# Editing a nanobody against a PadR family regulator

The target is a PadR family transcriptional regulator from Stappiaceae, possibly just one domain of it.

Target sequence: MKDGVASSDSIQVQLKKGALELCVLAMLSRKESYAYEISSALAEAVGIGESTIYPLMRRMQKEGLVKSRLVESSNGPSRKYYTLTHAGRQRLEQQTRDWRAFMTSVNHILGDSR

Starting nanobody: EVQLVESGGGLVQAGDSLRLSCTASGRTRSILAVAWFRQAPGKEREFVSVIDVVDGDTDYADSVRGRFSISADSAKNTVYLQMNSLKPEDTAVYYCAVSREYDYDTVPLPEEYEHWGQGTQVTVSS

Structure prediction before any mutation:
């Protein structure tokens, strides 16, 4: 099967990646989480998997948007647990505003197409 | 409970190198960040270097960047501070400290660290 479906899937992945940081920030604003919990939720909701989420978490940590705590597990390796920093909450507010403005503009250009 | 033992301090001349070690024992599975702080007589403890022992990422105070290097040997539960091109102003008691938390965007503060070693004296003569 070789058609525009594969190209359409690639475009869809690019669109999803553009909002991933916002999605992670929003999730962490509601509940502190392990990376695997974020990955599971985003895989279910938007089809984005571990190969994308773990590098994103490291980048967000290095940018100071989240901080981490190592939590012991009785049945496996210790795992990083993430919370938003003040900067992360500010980024969430800014990105939420920008995303909604962009969506409004795009939807206006697209019109009421059916 | 975590115990930290620093070693490797001593008296050296300006321009020399020295390597400090910090070995952790006890409940070490929750250690995320290992930092070196130093305290010169009459001054407050100041940040020197830190390593995230899970991801291997490091940071340094500007005064030591390019001269000092931090590394970890997880098999030995040991963190090293390699100090090159030592200056008289590096003279201090050097402490290692550990935390289960780490925020990459902020300069580590002593009050953020949960357990501390006893310190090792480094003296750099001119």
């Amino acid at each position: 099967m070789k058609d525009g479906v594969a190209s359409s899937d690639s475009i869809q992945v690019q669109l999803k990646k553009g909002a991933l940081e916002l999605c992670v920030l929003a999730m962490l604003s509601r509940k502190e989480s392990y990376a695997y919990e974020i990955s599971s939720a985003l895989a279910e909701a938007v089809g984005i998997g571990e190969s994308t989420i773990y590098p994103l978490m490291r980048r967000m940590q290095k940018e100071g948007l989240v901080k981490s705590r190592l939590v012991e597990s009785s049945n496996g390796p210790s795992r990083k647990y993430y919370t938003l920093t003040h900067a992360g909450r500010q980024r969430l507010e800014q990105q939420t505003r920008d995303w909604r403005a962009f969506m409004t503009s795009v939807n206006h250009i697209l019109g009421d197409s059916r | 409970e975590v115990q930290l033992v620093e070693s490797g301090g001593g008296l050296v001349q300006a321009g020399d190198s020295l390597r400090l070690s910090c070995t952790a024992s006890g409940r070490t599975r929750s250690i995320l960040a290992v930092a070196w702080f130093r305290q010169a007589p009459g001054k407050e403890r100041e940040f020197v270097s830190v390593i995230d022992v899970v991801d291997g990422d490091t940071d340094y105070a500007d005064s030591v960047r390019g001269r000092f290097s931090i590394s970890a040997d997880s098999a030995k539960n040991t963190v090293y501070l390699q100090m090159n091109s030592l200056k008289p102003e590096d003279t201090a008691v050097y402490y290692c400290a550990v935390s289960r938390e780490y925020d990459y965007d902020t300069v580590p503060l002593p009050e953020e660290y949960e357990h501390w070693g006893q310190g090792t004296q480094v003296t750099v003569s001119s």

The target's site spans a helix (Arg58, Gln61, Lys62), strands (Val66 to Leu70, and Lys80) and loops (Gly64, Glu72, Ser73, Ser78). Numbering is sequential along each chain and follows no antibody scheme.

All structures and outcomes here are computed by rating modelled interfaces, and none is measured. Each variant edits the nanobody and is compared with the parent sequence, the best design so far.

## Arg29Ser

With serine in place of Arg29, would you call the nanobody a stronger or weaker binder?

Result: Weaker, by prediction. In CDR1, Arg29 rests against target Glu72 and hydrogen-bonds to the backbone of target Ser73 and Gly76. The variant cannot be placed reliably, perhaps because serine lacks that reach. Arginine stays.

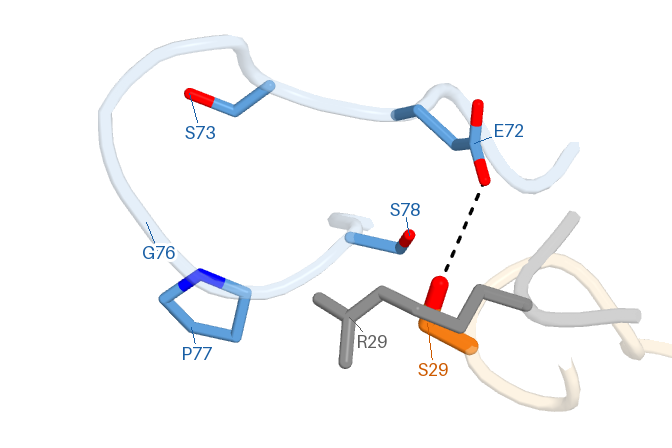
Serine in place of Arg29 near target Glu72, Ser73 and Gly76, with the old side chain gray, the new one orange and the target blue. In every panel, a dashed line is a polar contact in that particular model; the discussion ignores those that don't recur across predictions.

## Arg29Tyr, Ser30Phe, Ile31Met, Tyr104Asp

Is it worth putting tyrosine in place of Arg29, phenylalanine in place of Ser30, methionine in place of Ile31 and aspartate in place of Tyr104?

Result: Probably not; binding is predicted to fall. In the parent, Arg29 and Ser30 meet target Glu72, Ile31 grazes target Leu70, and CDR3's Tyr104 hydrogen-bonds to target Gln61. The variant's pose is uncertain and it is dropped. Losing Arg29 may be explanation enough.

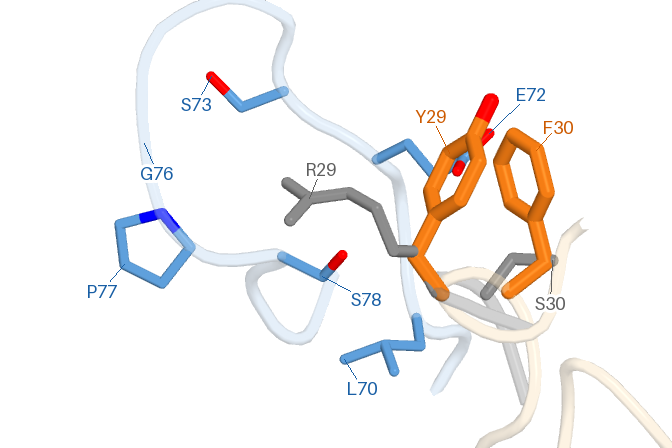
Tyrosine in place of Arg29 and phenylalanine in place of Ser30, overlaid on the parent's pose near target Leu70 and Glu72.

## Glu101Trp

Does tryptophan in place of Glu101 reduce binding?

Result: Yes, the prediction is that it does. This CDR3 glutamate lies against target Arg69, and tryptophan yields no dependable pose. An acid probably suits this basic strand better than a bulky neutral ring, and it stays.

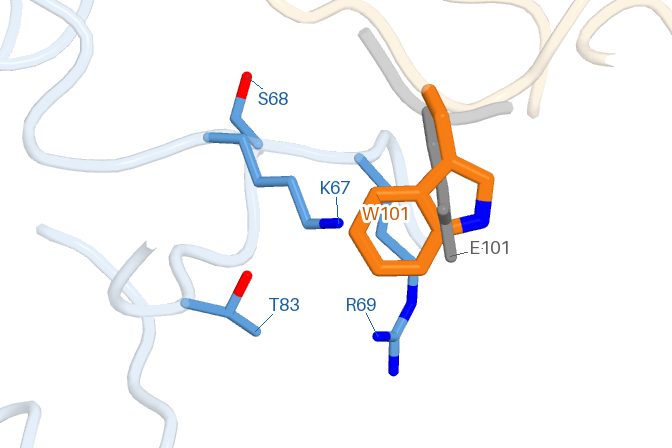
Tryptophan in place of Glu101 beside target Lys67 and Arg69.

## Leu109Tyr

Does a variant with tyrosine in place of Leu109 bind better or worse than the parent sequence?

Result: Far better, as modelled, and it becomes the parent sequence. Neither side chain keeps contact with the target, so the effect may come through the shape of CDR3. Nanobody Leu32 now also meets target Leu70 and Lys80, and Tyr102 takes over from Tyr104 against target Gln61. Nanobody Asp57 loses its salt bridge to target Lys62.

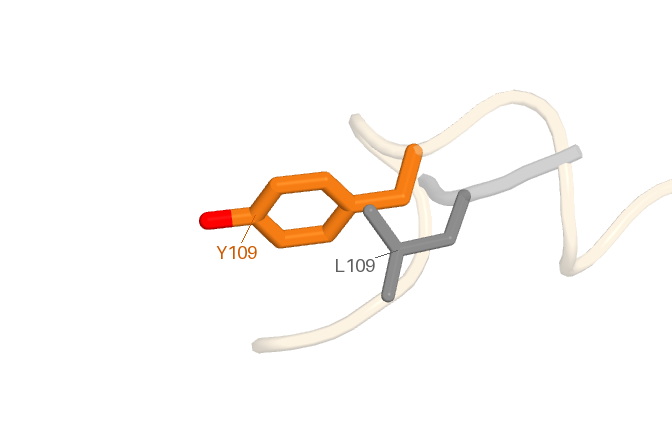
Tyrosine in place of Leu109, with no target residue near enough to draw.

## Asp52Ser, Asp103Tyr

With serine in place of Asp52 and tyrosine in place of Asp103, is the binder stronger or weaker?

Result: Much weaker in the prediction, so both edits are discarded. CDR2's Asp52 bonds to target Gln61 and Lys80, while CDR3's Asp103 lies against target Lys67. The variant's placement is unclear, and removing either acid from beside a lysine could be responsible.

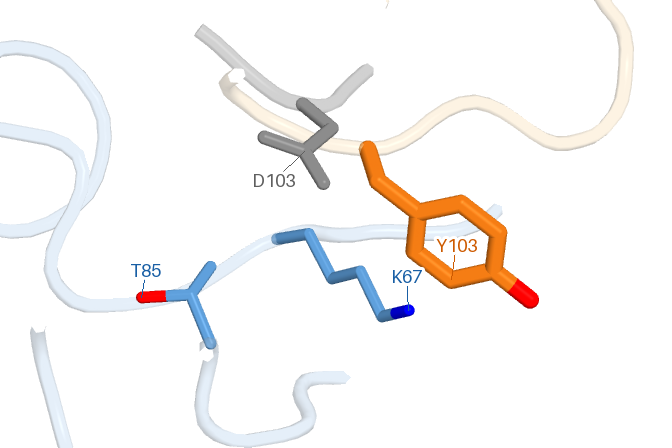
Tyrosine in place of Asp103, overlaid on the parent's pose near target Lys67 and Thr85.

## Leu32Pro, Asp57Asn

Are proline in place of Leu32 and asparagine in place of Asp57 worth making?

Result: Probably not; a steep fall in binding is predicted. CDR1's Leu32 nestles against target Ser68, Arg69, Leu70 and Lys80, and CDR2's Asp57 forms a salt bridge with target Arg58. No convincing pose emerges. Proline may spoil the packing, or asparagine may miss the charge; neither is kept.

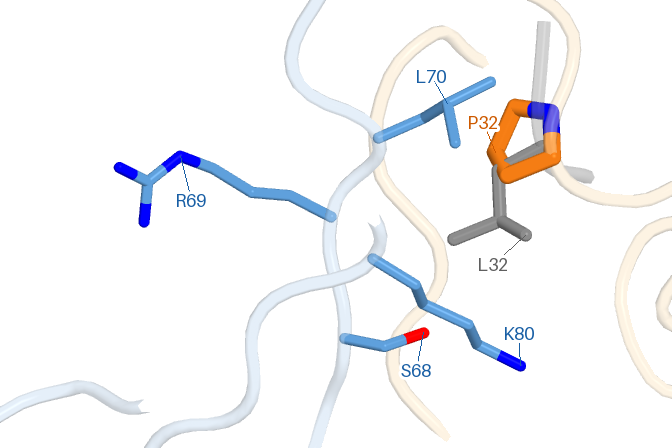
Proline in place of Leu32 near target Ser68, Arg69, Leu70 and Lys80.

## Thr58Pro, Tyr104His

Do proline in place of Thr58 and histidine in place of Tyr104 reduce binding?

Result: No, predicted binding increases, and both carry forward. His104 keeps tyrosine's contacts with target Lys62 and Gly64 and adds a hydrogen bond to the Lys62 backbone. Nanobody position 58, in CDR2, stays off the target. Meanwhile, nanobody Asp55 loses a backbone bond to target Arg58, and Arg100 leaves target Arg69. The new bond may help, but neither edit is tested alone.

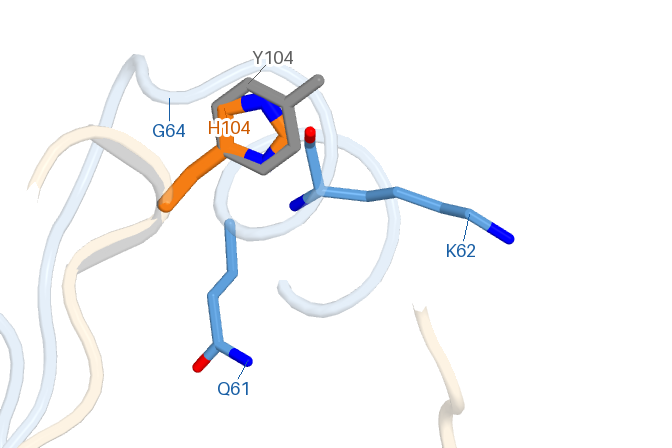
Histidine in place of Tyr104 beside target Gln61, Lys62 and Gly64.

## Tyr102Trp, Asp105Asn

With tryptophan in place of Tyr102 and asparagine in place of Asp105, is binding better or worse?

Result: Neither; it is predicted to be about the same, so the parent stands. In CDR3, either ring at 102 leans on target Gln61 while its backbone pairs with target Ser68. Asn105 adds a hydrogen bond to the backbone of target Gly64, without evident benefit.

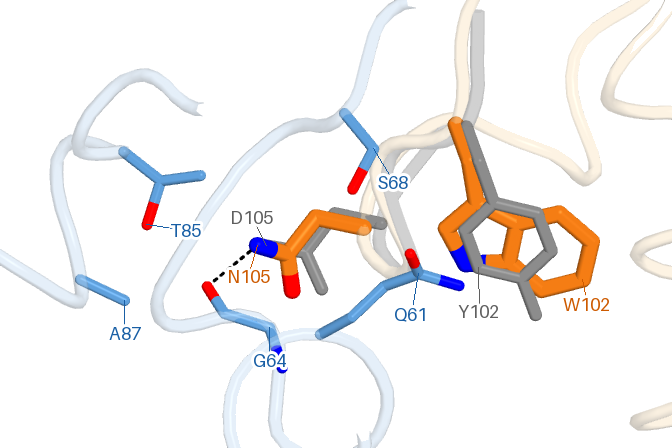
Tryptophan in place of Tyr102 and asparagine in place of Asp105 near target Gln61, Gly64 and Ser68.

## Pro58Thr, Tyr102Phe, His104Tyr, Tyr109Leu

Do threonine in place of Pro58, phenylalanine in place of Tyr102, tyrosine in place of His104 and leucine in place of Tyr109 make a stronger or weaker binder?

Result: A far weaker one, as computed, and it is set aside. Phe102 and Asp52 both lose touch with target Gln61, and Tyr104 lacks histidine's bond to target Lys62. The variant undoes every edit adopted so far, which probably explains much of the drop and leaves phenylalanine's own effect unknown.

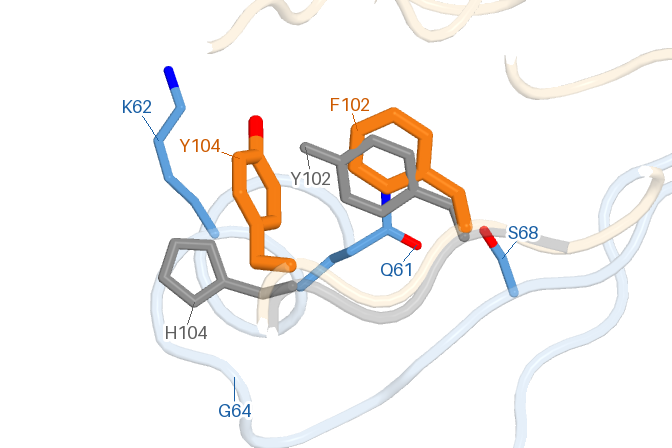
Tyrosine in place of His104 and phenylalanine in place of Tyr102 near target Gln61, Lys62 and Ser68.

## Glu114Asp

Is aspartate in place of Glu114 worth it?

Result: Not for binding; little change is expected. Neither acid at this CDR3 position holds the target. Nanobody Arg100 comes near the like-charged target Arg69, at no clear cost. Glutamate stays.

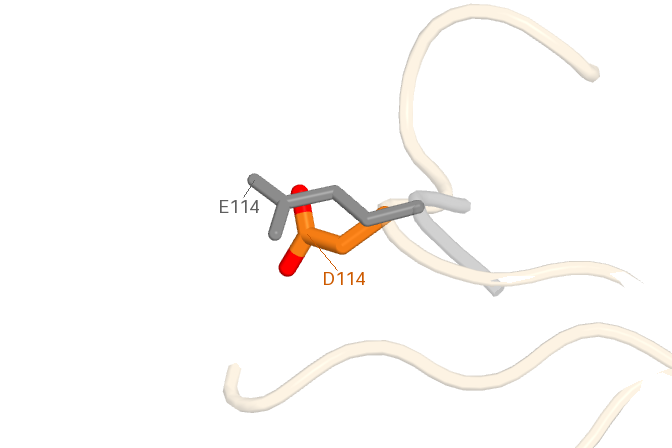
Aspartate in place of Glu114, with no target residue close enough to show.

## Arg29Ser, Asp52Asn, Asp57Asn, Asp103Gln

Do serine in place of Arg29, asparagine in place of both Asp52 and Asp57, and glutamine in place of Asp103 reduce binding?

Result: Yes, sharply, according to the prediction. The edits remove Arg29 and neutralize the acids facing target Lys80, Arg58 and Lys67, and no trustworthy pose remains. Amides can hydrogen-bond but cannot form salt bridges, which may compound the loss of arginine. None is kept.

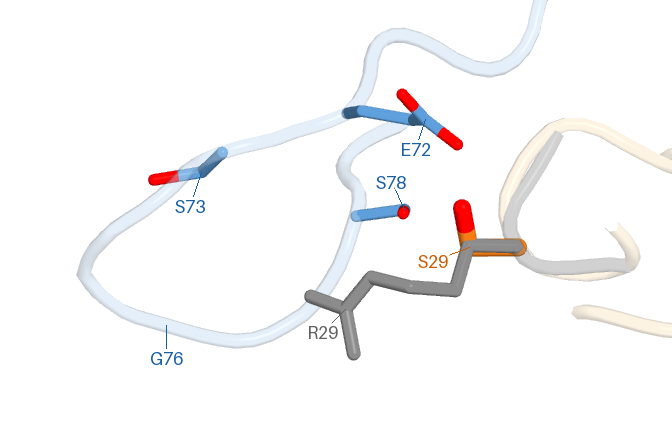
Serine in place of Arg29, overlaid on the parent's pose near target Glu72, Ser73 and Ser78.

## Ser30His, Tyr102Thr

With histidine in place of Ser30 and threonine in place of Tyr102, is binding better or worse?

Result: Much worse; predicted binding drops, and the parent stands. Ser30 touches target Glu72 and Tyr102 lies against target Gln61, but the variant's position is unresolved. Threonine may be too small or histidine too bulky.

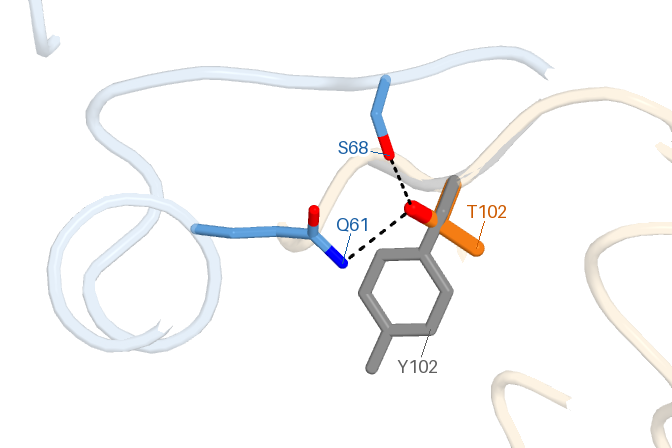
Threonine in place of Tyr102 near target Gln61 and Ser68.

## Arg100Thr

Would threonine in place of Arg100 make a stronger or weaker binder?

Result: Neither; predicted binding is comparable, and the parent is unchanged. This CDR3 position pairs with target Leu70 backbone to backbone, a bond that threonine makes too.

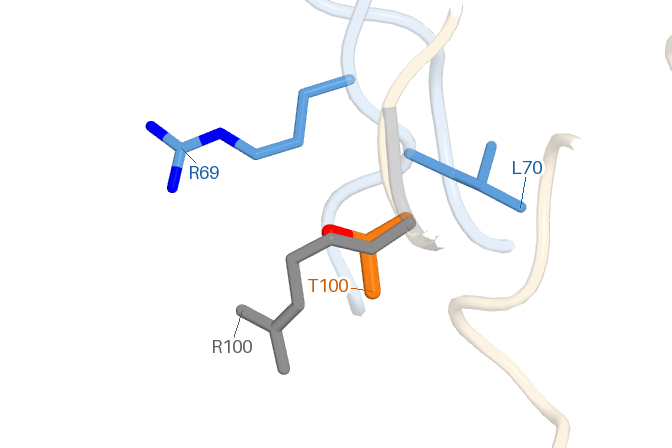
Threonine in place of Arg100 beside target Arg69 and Leu70.

## Arg100Thr, Tyr102Trp, Asp105Asn, Pro108Ser

Is it worth combining threonine in place of Arg100, tryptophan in place of Tyr102, asparagine in place of Asp105 and serine in place of Pro108?

Result: Probably, yes. A gain in binding is predicted, and this becomes the parent sequence. The backbone pairing with target Leu70 and Ser68 persists, and Asn105 bonds to target Gly64. Nanobody Glu101 gains a salt bridge with target Lys67, and Asp55 regains its backbone bond to target Arg58, though Ser30 and His104 lose contacts. The first three edits made little difference earlier, so Ser108, in CDR3 but off the target, may help indirectly, or the combination may matter.

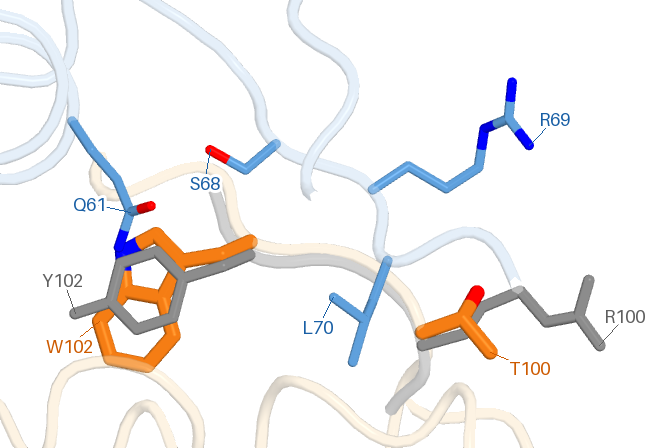
Tryptophan in place of Tyr102 and threonine in place of Arg100 near target Gln61, Ser68 and Leu70.

## Arg29Met, Ile31Leu, Asp57Ser, Asp103Pro

Do methionine in place of Arg29, leucine in place of Ile31, serine in place of Asp57 and proline in place of Asp103 reduce binding?

Result: Yes, a large reduction is predicted, and the variant is dropped. Its pose is too uncertain to read. Charged partners for target Glu72, Arg58 and Lys67 all disappear, a plausible cause, although no single edit can be blamed.

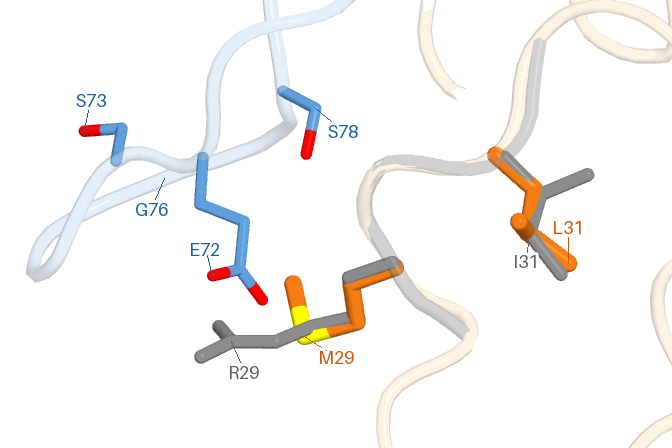
Methionine in place of Arg29 and leucine in place of Ile31, overlaid on the parent's pose near target Glu72 and Ser78.

## Asp52Glu, Asn105Gln

With glutamate in place of Asp52 and glutamine in place of Asn105, is binding better or worse?

Result: Worse, in the model, so the parent stands. Glu52 keeps the bonds to target Gln61 and Lys80 and also packs against Gln61, while Gln105 loses the bond to target Gly64. That bond brought no clear gain earlier, so the contacts do not fully explain the decline.

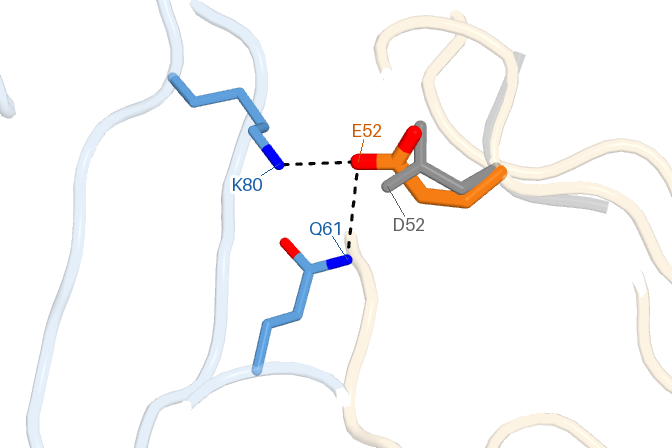
Glutamate in place of Asp52 beside target Gln61 and Lys80.

## The best design

The best design carries Pro58, Thr100, Trp102, His104, Asn105, Ser108 and Tyr109. It is predicted to bind far better than the start, with a confidently modelled interface.

Final sequence: EVQLVESGGGLVQAGDSLRLSCTASGRTRSILAVAWFRQAPGKEREFVSVIDVVDGDPDYADSVRGRFSISADSAKNTVYLQMNSLKPEDTAVYYCAVSTEWDHNTVSYPEEYEHWGQGTQVTVSS

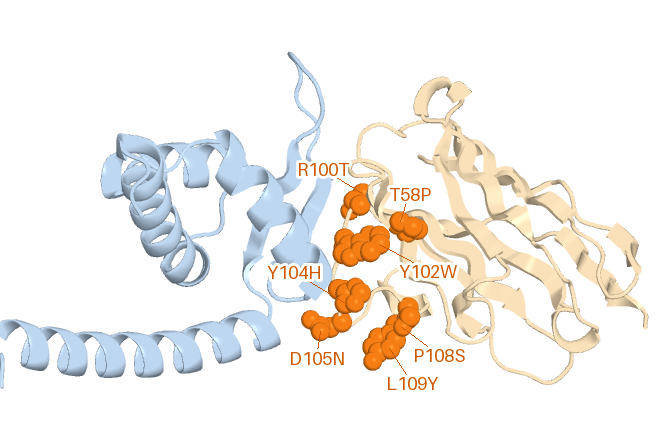
The final complex, with the target pale blue, the nanobody pale orange and side chains that differ from the start as orange spheres.

## What this target wants

The predictions favor acids facing the target's basic residues: nanobody Asp52 and Asp55 at Lys80, Asp57 at Arg58, and Glu101 and Asp103 at Lys67. In the other direction, nanobody Arg27 and Arg29 meet target Glu72, and Leu32 and Val54 supply hydrophobic packing around target Leu70.

CDR3 pairs with the target strand through its backbone at 100 and 102. Position 100 accepts arginine or threonine, while tyrosine or tryptophan at 102 rests on target Gln61. His104 and Asn105 suit target Lys62 and Gly64, though their individual value is unproven. Tyrosine at 109 is strongly favored despite making no lasting contact.

The predictions argue against replacing Arg29 or putting tryptophan at 101. With less certainty, because the edits came in groups, they also discourage neutralizing the interface aspartates, putting proline at 32 or shrinking the ring at 102.